# Side-chain changes in a minibinder against a 2Fe-2S protein

The target is a 2Fe-2S cluster-containing protein from Gammaproteobacteria, and the sequence shown may be one domain of it.

Target sequence: MKIHLIQRQITLDFDNQTSLLNFLEQHQIHHEYQCRSGYCGSCRVKIKKGKVSYADAPLAFIQPDEILLCCCRVESDLEIEL

Starting minibinder, 69 residues: GEPKEYYTRRPLRAFYLNQKKFMKAGEAKEALARMKKMRRMLKRAGVDKDLMKDFDRYLKEFKRLVRQQ

Co-folded model of the target and the binder:
């Protein structure tokens, strides 16, 4: 699946073998986080396009245009405001 | 559930502040439910008494704020 980072103007190939947060860190893209478990909400980002799922519904409140990088599973190509 | 070491003061404070934000935005019932669910998760994980006492202070304050709405 293609992950497009809008502000950085790059596209990466992602396969859900690690969290999206870890994947971005491996590509030297460091984003805020604290709990890594979906309860604190510190890893949230906005997306323009795409779908994700969560194994367990996160306790943090998220808006319809937001995802949690630490705990989401990517279900389509994404356009992320990063 | 998560091991007890996953629950520490900083991310729990961030959780509480997130619930307060959504309470003020009109989601008070759901936010209170999530506060109570977190309390159950902390108990199940066996977090230390001082951390639970700190969270119970947040929960008491949260309930008071909900009544003011």

The site lies mostly on two target loops, one carrying Gln34, Cys35, Ser37, Tyr39 and Cys40, the other Leu59, Ala60, Phe61 and Gln63. Target strands add Arg44 and Glu66. The binder meets this surface with two helices and nearby loops.

All structures and outcomes here are computed rather than measured. Every change is made in the binder, and each design is compared with its parent, the best design up to that point.

## Tyrosine 6 to serine, phenylalanine 22 to glycine

Which better describes this design: a stronger binder than the start, or a weaker one?

Prediction: A much stronger binder. Loop position 6 keeps its hydrogen bond to target Tyr39, since that bond uses the backbone. In helix 1, Phe22 lies against target Phe61 and Gln63, whereas Gly22 only grazes Phe61. Binder Asn18 now reaches target Ala60, and binder Lys21 reaches target Phe61, though some other contacts lapse. Removing bulk may let the helix settle differently, but neither change is tested alone. This design becomes the parent.

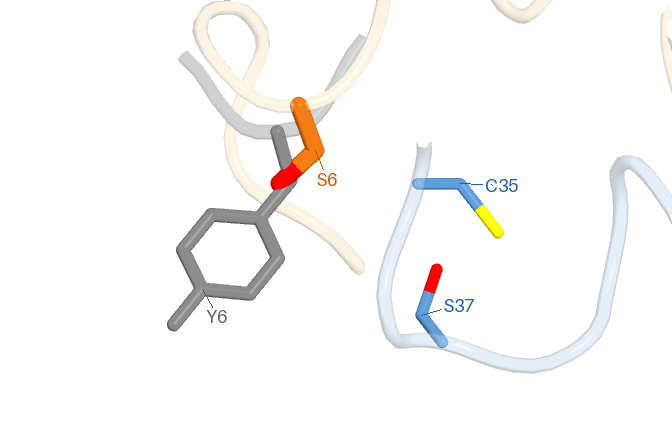
Tyrosine 6 to serine near target Cys35 and Ser37, with the old side chain gray, the new one orange and target residues blue. In every panel, a dashed line is a polar contact in that particular model; only those that persist from model to model count as bonds in the text.

## Arginine 44 to lysine

If this were the only difference from the parent, would binding remain the same?

Prediction: Yes, about the same. The binder's own Arg44, in helix 2, makes no lasting contact with the target, and neither does the similarly charged lysine. The parent stays.

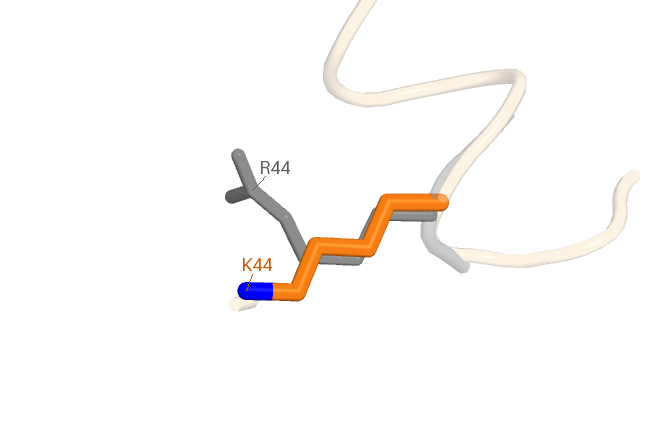
Binder arginine 44 to lysine, with no target residue near enough to draw.

## Phenylalanine 15 to tyrosine, glutamine 19 to arginine

Tighter or looser binding after these helix 1 changes?

Prediction: Far looser, with no reliable placement on the target. In the parent, Phe15 lies against target Tyr39 and Leu59, and Gln19 hydrogen-bonds to that leucine's backbone. Burying a hydroxyl or adding a long charged side chain could disrupt this patch. Neither change is kept.

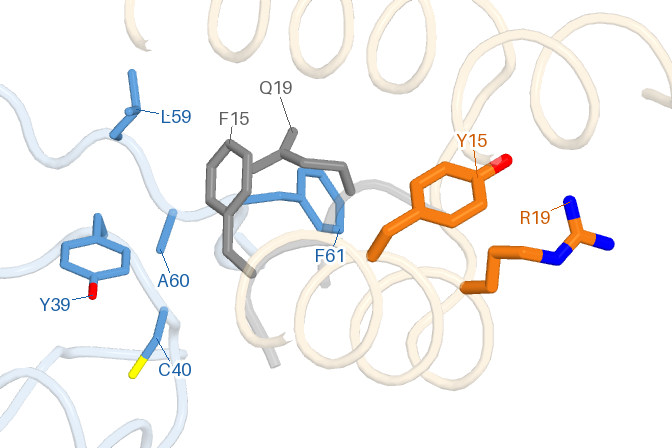
Phenylalanine 15 to tyrosine and glutamine 19 to arginine, laid onto the parent's pose beside target Tyr39, Leu59 and Phe61.

## Glutamate 2 to lysine

Is this design a stronger binder than the parent, or a weaker one?

Prediction: Neither; it binds about equivalently. Loop residue Glu2 has no steady partner, while Lys2 touches target Ser37. That contact and the reversed charge apparently add little, so the parent stays.

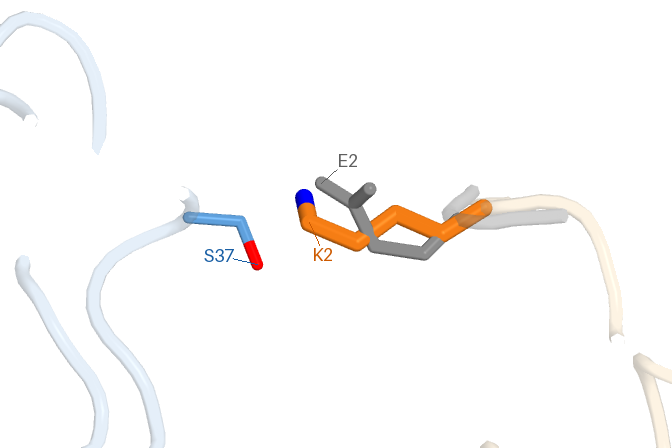
Glutamate 2 to lysine beside target Ser37.

## Phenylalanine 15 to valine, glycine 22 to asparagine

With only these two differences, would binding remain the same?

Prediction: No, it would fall sharply, leaving no dependable bound arrangement. Valine is probably too short to span target Tyr39 and Leu59 as Phe15 does, although asparagine near target Phe61 may share the blame. Both are dropped.

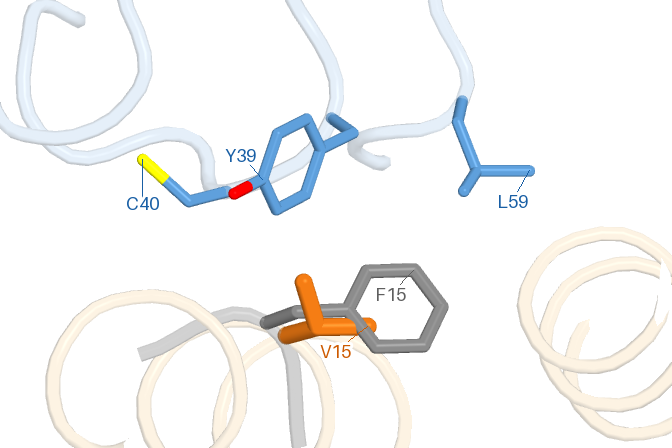
Phenylalanine 15 to valine near target Tyr39, Cys40 and Leu59.

## Leucine 12 to methionine, glutamine 19 to methionine

Tighter or looser binding with these methionines in helix 1?

Prediction: Neither, really. Met12 rests against target Tyr39 just as leucine does. Met19 trades the hydrogen bond to target Leu59's backbone for packing against target Phe61, where other binder contacts also shift. Gains and losses may cancel, and the parent stays.

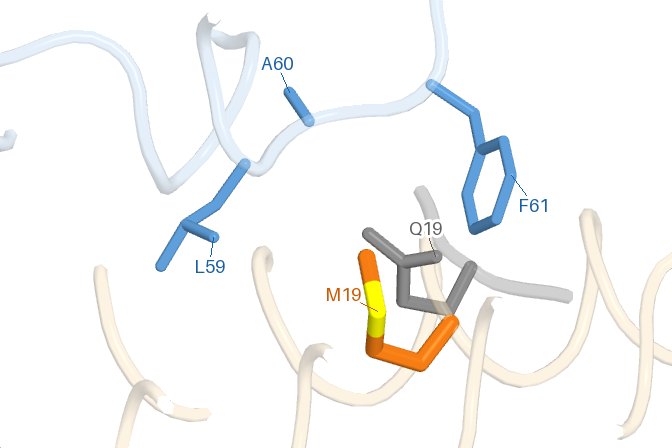
Glutamine 19 to methionine near target Leu59, Ala60 and Phe61.

## Glycine 22 to glutamate

Does this change make a stronger binder than the parent, or a weaker one?

Prediction: Neither; the two are comparable. Glu22 meets target Phe61 more fully than glycine does, but binder Asn18 loses its packing against target Ala60 and Phe61. Glycine therefore seems not to be essential, though it is retained.

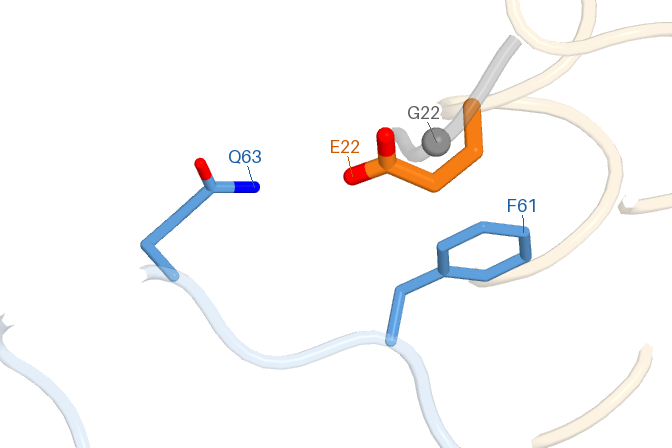
Glycine 22 to glutamate beside target Phe61 and Gln63.

## Proline 11 to methionine

If only this residue differed, would binding remain the same?

Prediction: No, it would decrease greatly, and the binder cannot be placed with confidence. Pro11, in helix 1, nestles against target Cys35 and Tyr39. Its compact ring probably both fits this loop and restrains the binder's backbone, which a long, flexible methionine would do poorly. Proline stays.

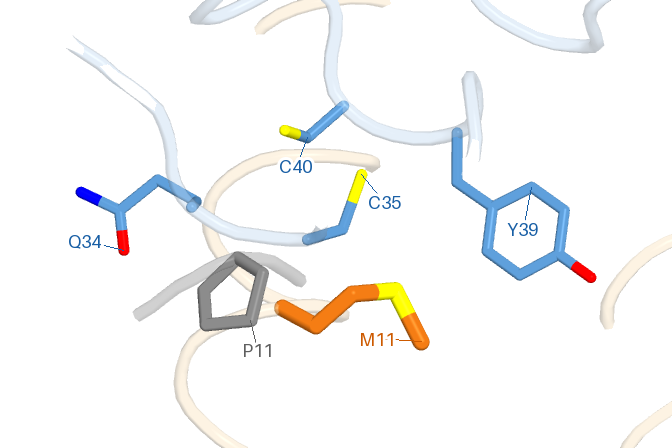
Proline 11 to methionine near target Gln34, Cys35, Tyr39 and Cys40.

## Alanine 25 to valine, glutamate 27 to histidine

Tighter or looser binding after this pair?

Prediction: Looser. Ala25 in helix 1 and Glu27 in the following loop both touch target Phe61. His27 keeps that contact, but Val25 and binder Lys21 lose it. Branched valine may suit the helix less well than alanine, though histidine's part cannot be separated. Neither is kept.

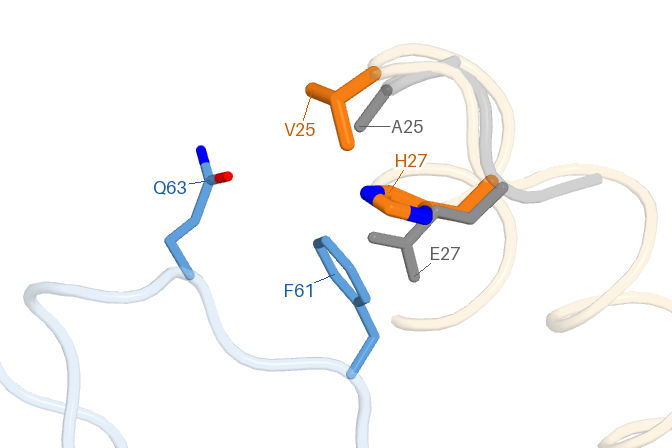
Alanine 25 to valine and glutamate 27 to histidine near target Phe61 and Gln63.

## Glutamate 2 to leucine, serine 6 to lysine

Which better describes this design: stronger than the parent, or weaker?

Prediction: A stronger binder. Where Glu2 has no stable contact, Leu2 lies against target Ser37 and Tyr39, plausibly extending the nonpolar cover around the tyrosine. Lys6 preserves the backbone hydrogen bond to target Tyr39, while binder Arg34 loses its bond to target Leu59. Either change could supply the gain, and both enter the new parent.

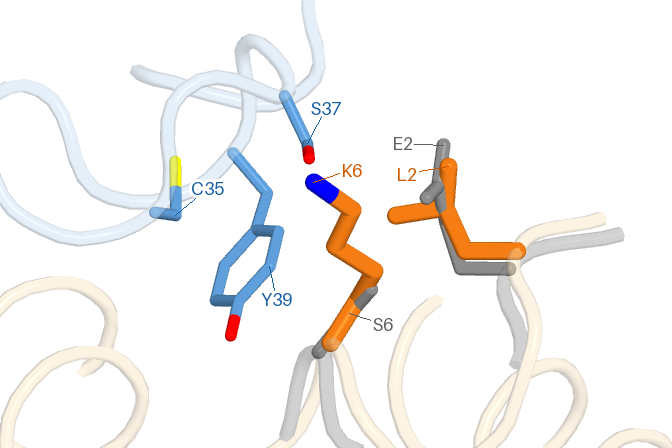
Glutamate 2 to leucine and serine 6 to lysine near target Cys35, Ser37 and Tyr39.

## Lysine 21 to arginine

If this were the sole difference, would binding remain the same?

Prediction: No, it would increase. Both helix 1 side chains touch target Phe61 and sit near the like charge of target Arg44. Arginine also packs against that residue and forms a salt bridge with target Glu66, and binder Ala14 now meets target Cys40. The broad, flat guanidinium group probably offsets the repulsion through these new interactions. This design becomes the parent.

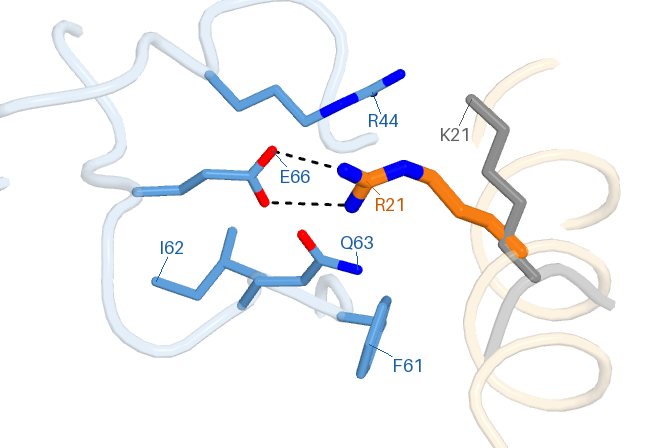
Lysine 21 to arginine near target Arg44, Phe61 and Glu66.

## Phenylalanine 15 to leucine, arginine 21 to lysine

Tighter or looser binding after these two changes?

Prediction: Far looser. Lys21 gives up the salt bridge to target Glu66 and the packing against target Arg44. Leu15 still touches target Tyr39 and Leu59, yet the drop exceeds what undoing the previous change suggests, so losing the aromatic ring probably costs something too. The parent stays.

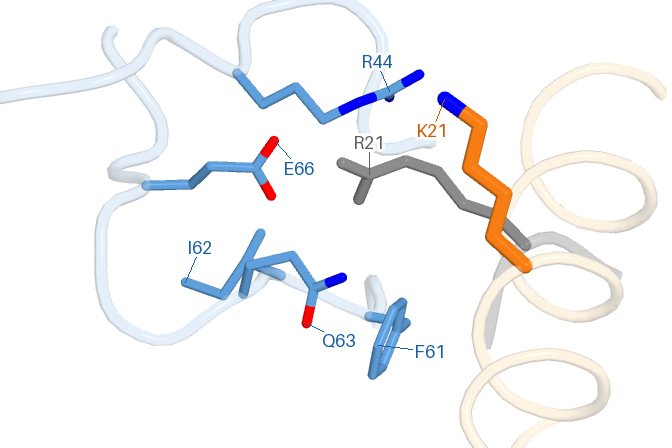
Arginine 21 to lysine near target Arg44, Phe61 and Glu66.

## Glycine 22 to isoleucine, arginine 34 to isoleucine

Is the design with both isoleucines a stronger binder, or a weaker one?

Prediction: A much weaker one. Ile34, in helix 2, keeps arginine's contacts with target Leu59 and Phe61. Ile22 leans on target Phe61, while binder Asn18 and Arg21 stop packing there and binder Gln19 loses its hydrogen bond to target Leu59. A branched residue at 22 may displace its neighbors, though this pair cannot establish that. Both are dropped.

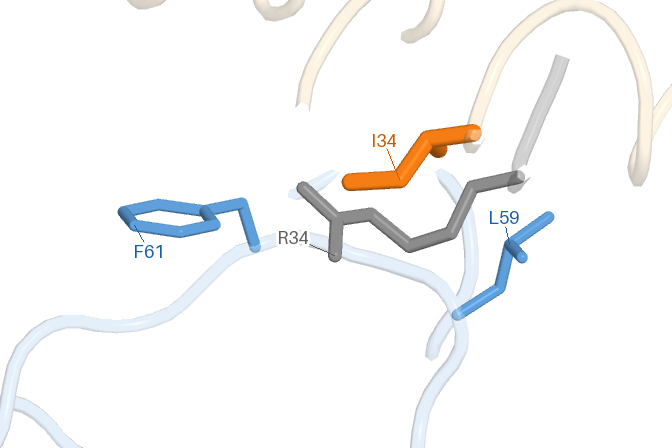
Arginine 34 to isoleucine beside target Leu59 and Phe61.

## Arginine 10 to proline, arginine 34 to valine

Would binding remain the same with just these changes?

Prediction: Yes, roughly. Position 10, in helix 1, only brushes target Gln34 either way. Val34 holds target Leu59 but no longer reaches target Phe61, while binder Arg21 gains a hydrogen bond to that phenylalanine's backbone. Arginine appears replaceable at both changed positions, but the parent stays.

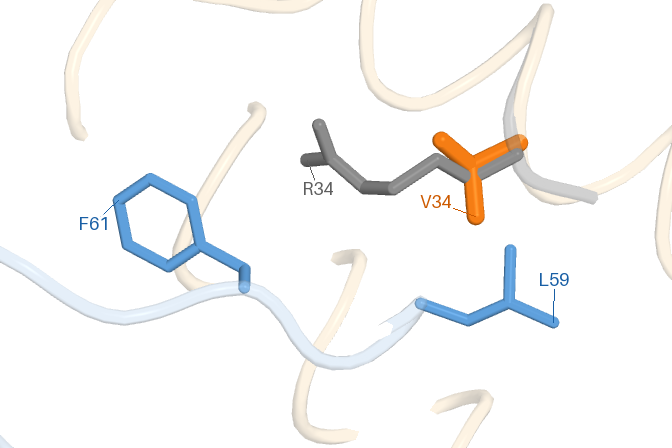
Arginine 34 to valine beside target Leu59 and Phe61.

## Leucine 2 to phenylalanine, tyrosine 7 to methionine

Tighter or looser binding after these loop changes?

Prediction: Neither, really. Phe2 retains the contacts with target Ser37 and Tyr39, and Met7 replaces tyrosine against target Tyr39. This edge seems to accept different large hydrophobic side chains. Neither change is carried forward.

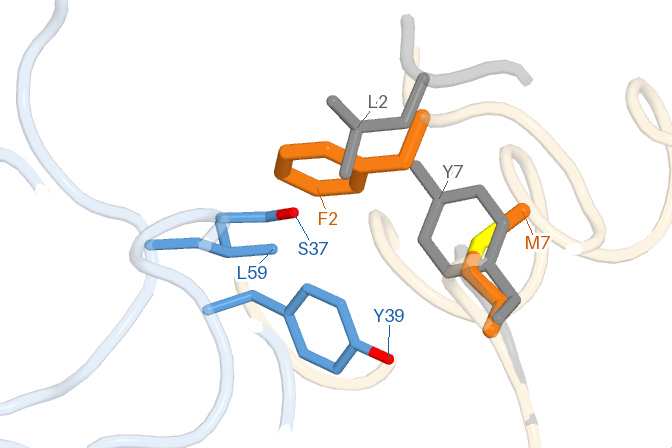
Leucine 2 to phenylalanine and tyrosine 7 to methionine near target Ser37, Tyr39 and Leu59.

## Leucine 2 to arginine, arginine 34 to lysine

Does this pair give a stronger binder than the parent, or a weaker one?

Prediction: A weaker one. Arg2 loses leucine's hold on target Ser37 and Tyr39. Lys34 gains a hydrogen bond to target Leu59's backbone but leaves target Phe61. Lost nonpolar packing is a plausible cause, at either position or both. The parent stays.

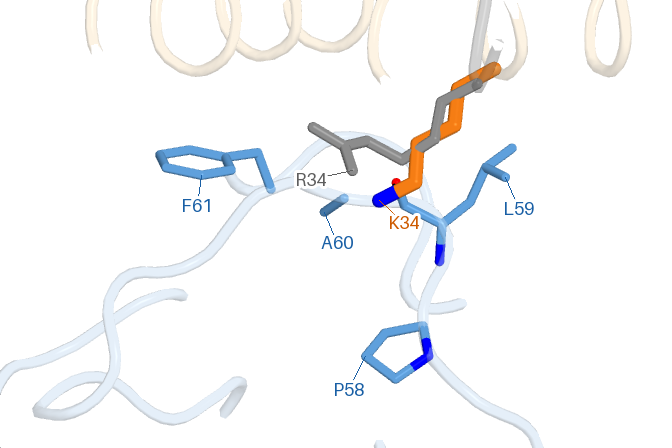
Arginine 34 to lysine near target Pro58, Leu59, Ala60 and Phe61.

## Arginine 10 to methionine, methionine 38 to isoleucine

If these were the only differences, would binding remain the same?

Prediction: Yes, essentially. Met10 skims target Gln34 as arginine does. In helix 2, Ile38 covers target Tyr39 and Leu59 like methionine, consistent with one nonpolar side chain standing in for another. Neither is adopted.

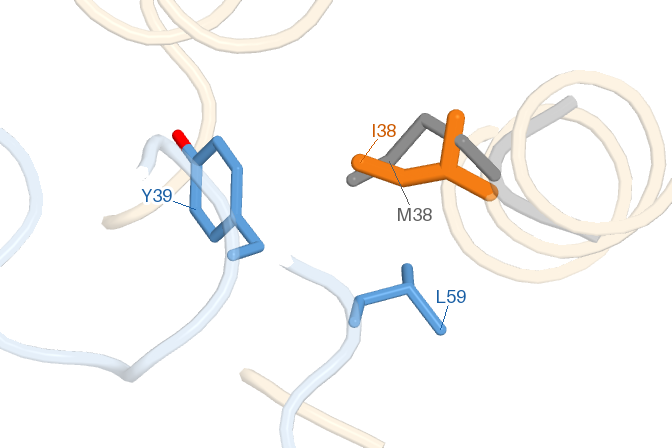
Methionine 38 to isoleucine beside target Tyr39 and Leu59.

## Lysine 6 to glutamate

Tighter or looser binding after this charge reversal?

Prediction: Looser. Glu6 keeps the backbone hydrogen bond to target Tyr39 and even adds a hydrogen bond to target Ser37, so the contacts do not explain the decline. Negative charge may be unwelcome here. Lysine stays.

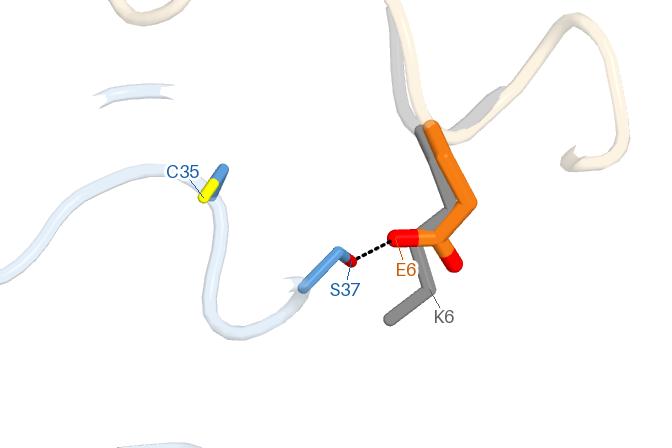
Lysine 6 to glutamate near target Cys35 and Ser37.

## Lysine 37 to arginine

Which better describes this design: a stronger binder, or a weaker one?

Prediction: Neither; it binds much like the parent. Both side chains reach from helix 2 to target Leu59, and arginine finds no additional partner. The change is not kept.

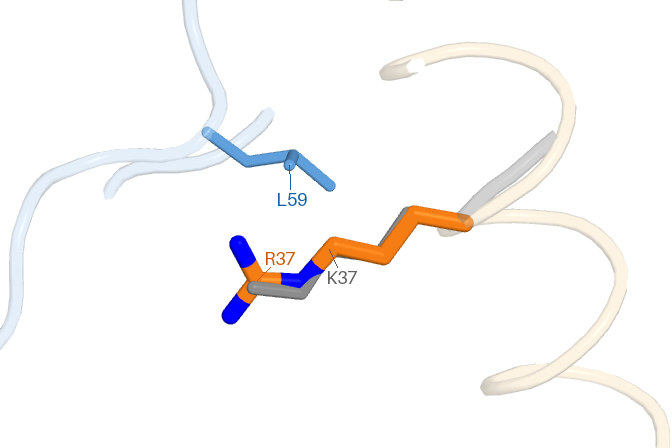
Lysine 37 to arginine beside target Leu59.

## The overall best design

The best design combines glutamate 2 to leucine, tyrosine 6 to lysine, lysine 21 to arginine and phenylalanine 22 to glycine. It is predicted to bind far better than the start, with a confidently modelled interface.

Final sequence: GLPKEKYTRRPLRAFYLNQKRGMKAGEAKEALARMKKMRRMLKRAGVDKDLMKDFDRYLKEFKRLVRQQ

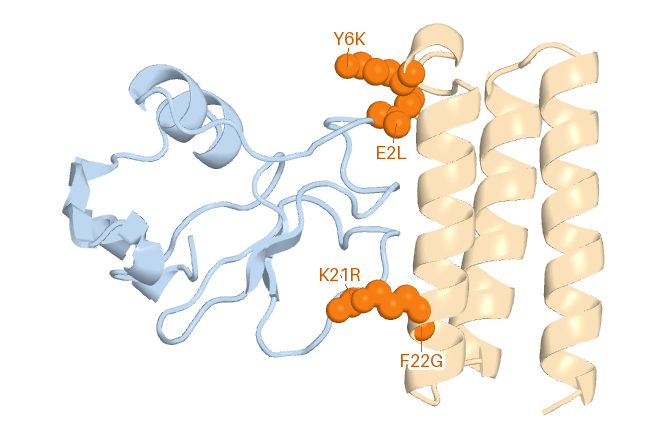
The whole final complex, with the target pale blue, the binder pale orange and side chains that differ from the start as orange spheres.

## What this target wants from a binder

The predictions favor nonpolar cover over target Tyr39, Leu59 and Phe61. On the binder, that means compact Pro11 and aromatic Phe15, supported by hydrophobic side chains at 2, 7, 12 and 38, where exact identity seems less important. Around target Phe61, they favor keeping Ala25 and a glycine at 22, although glutamate is tolerated there.

The favored polar contacts are binder Arg21's salt bridge to target Glu66, hydrogen bonds from binder Asn18 and Gln19 to the target's backbone, and the backbone bond from position 6 to target Tyr39. Binder positions 10, 37 and 44 appear tolerant of the changes tried.

The predictions argue directly against methionine at 11 and glutamate at 6. On the less certain evidence of paired changes, they also discourage replacing Phe15, or placing phenylalanine or isoleucine at 22, valine at 25 or arginine at 2.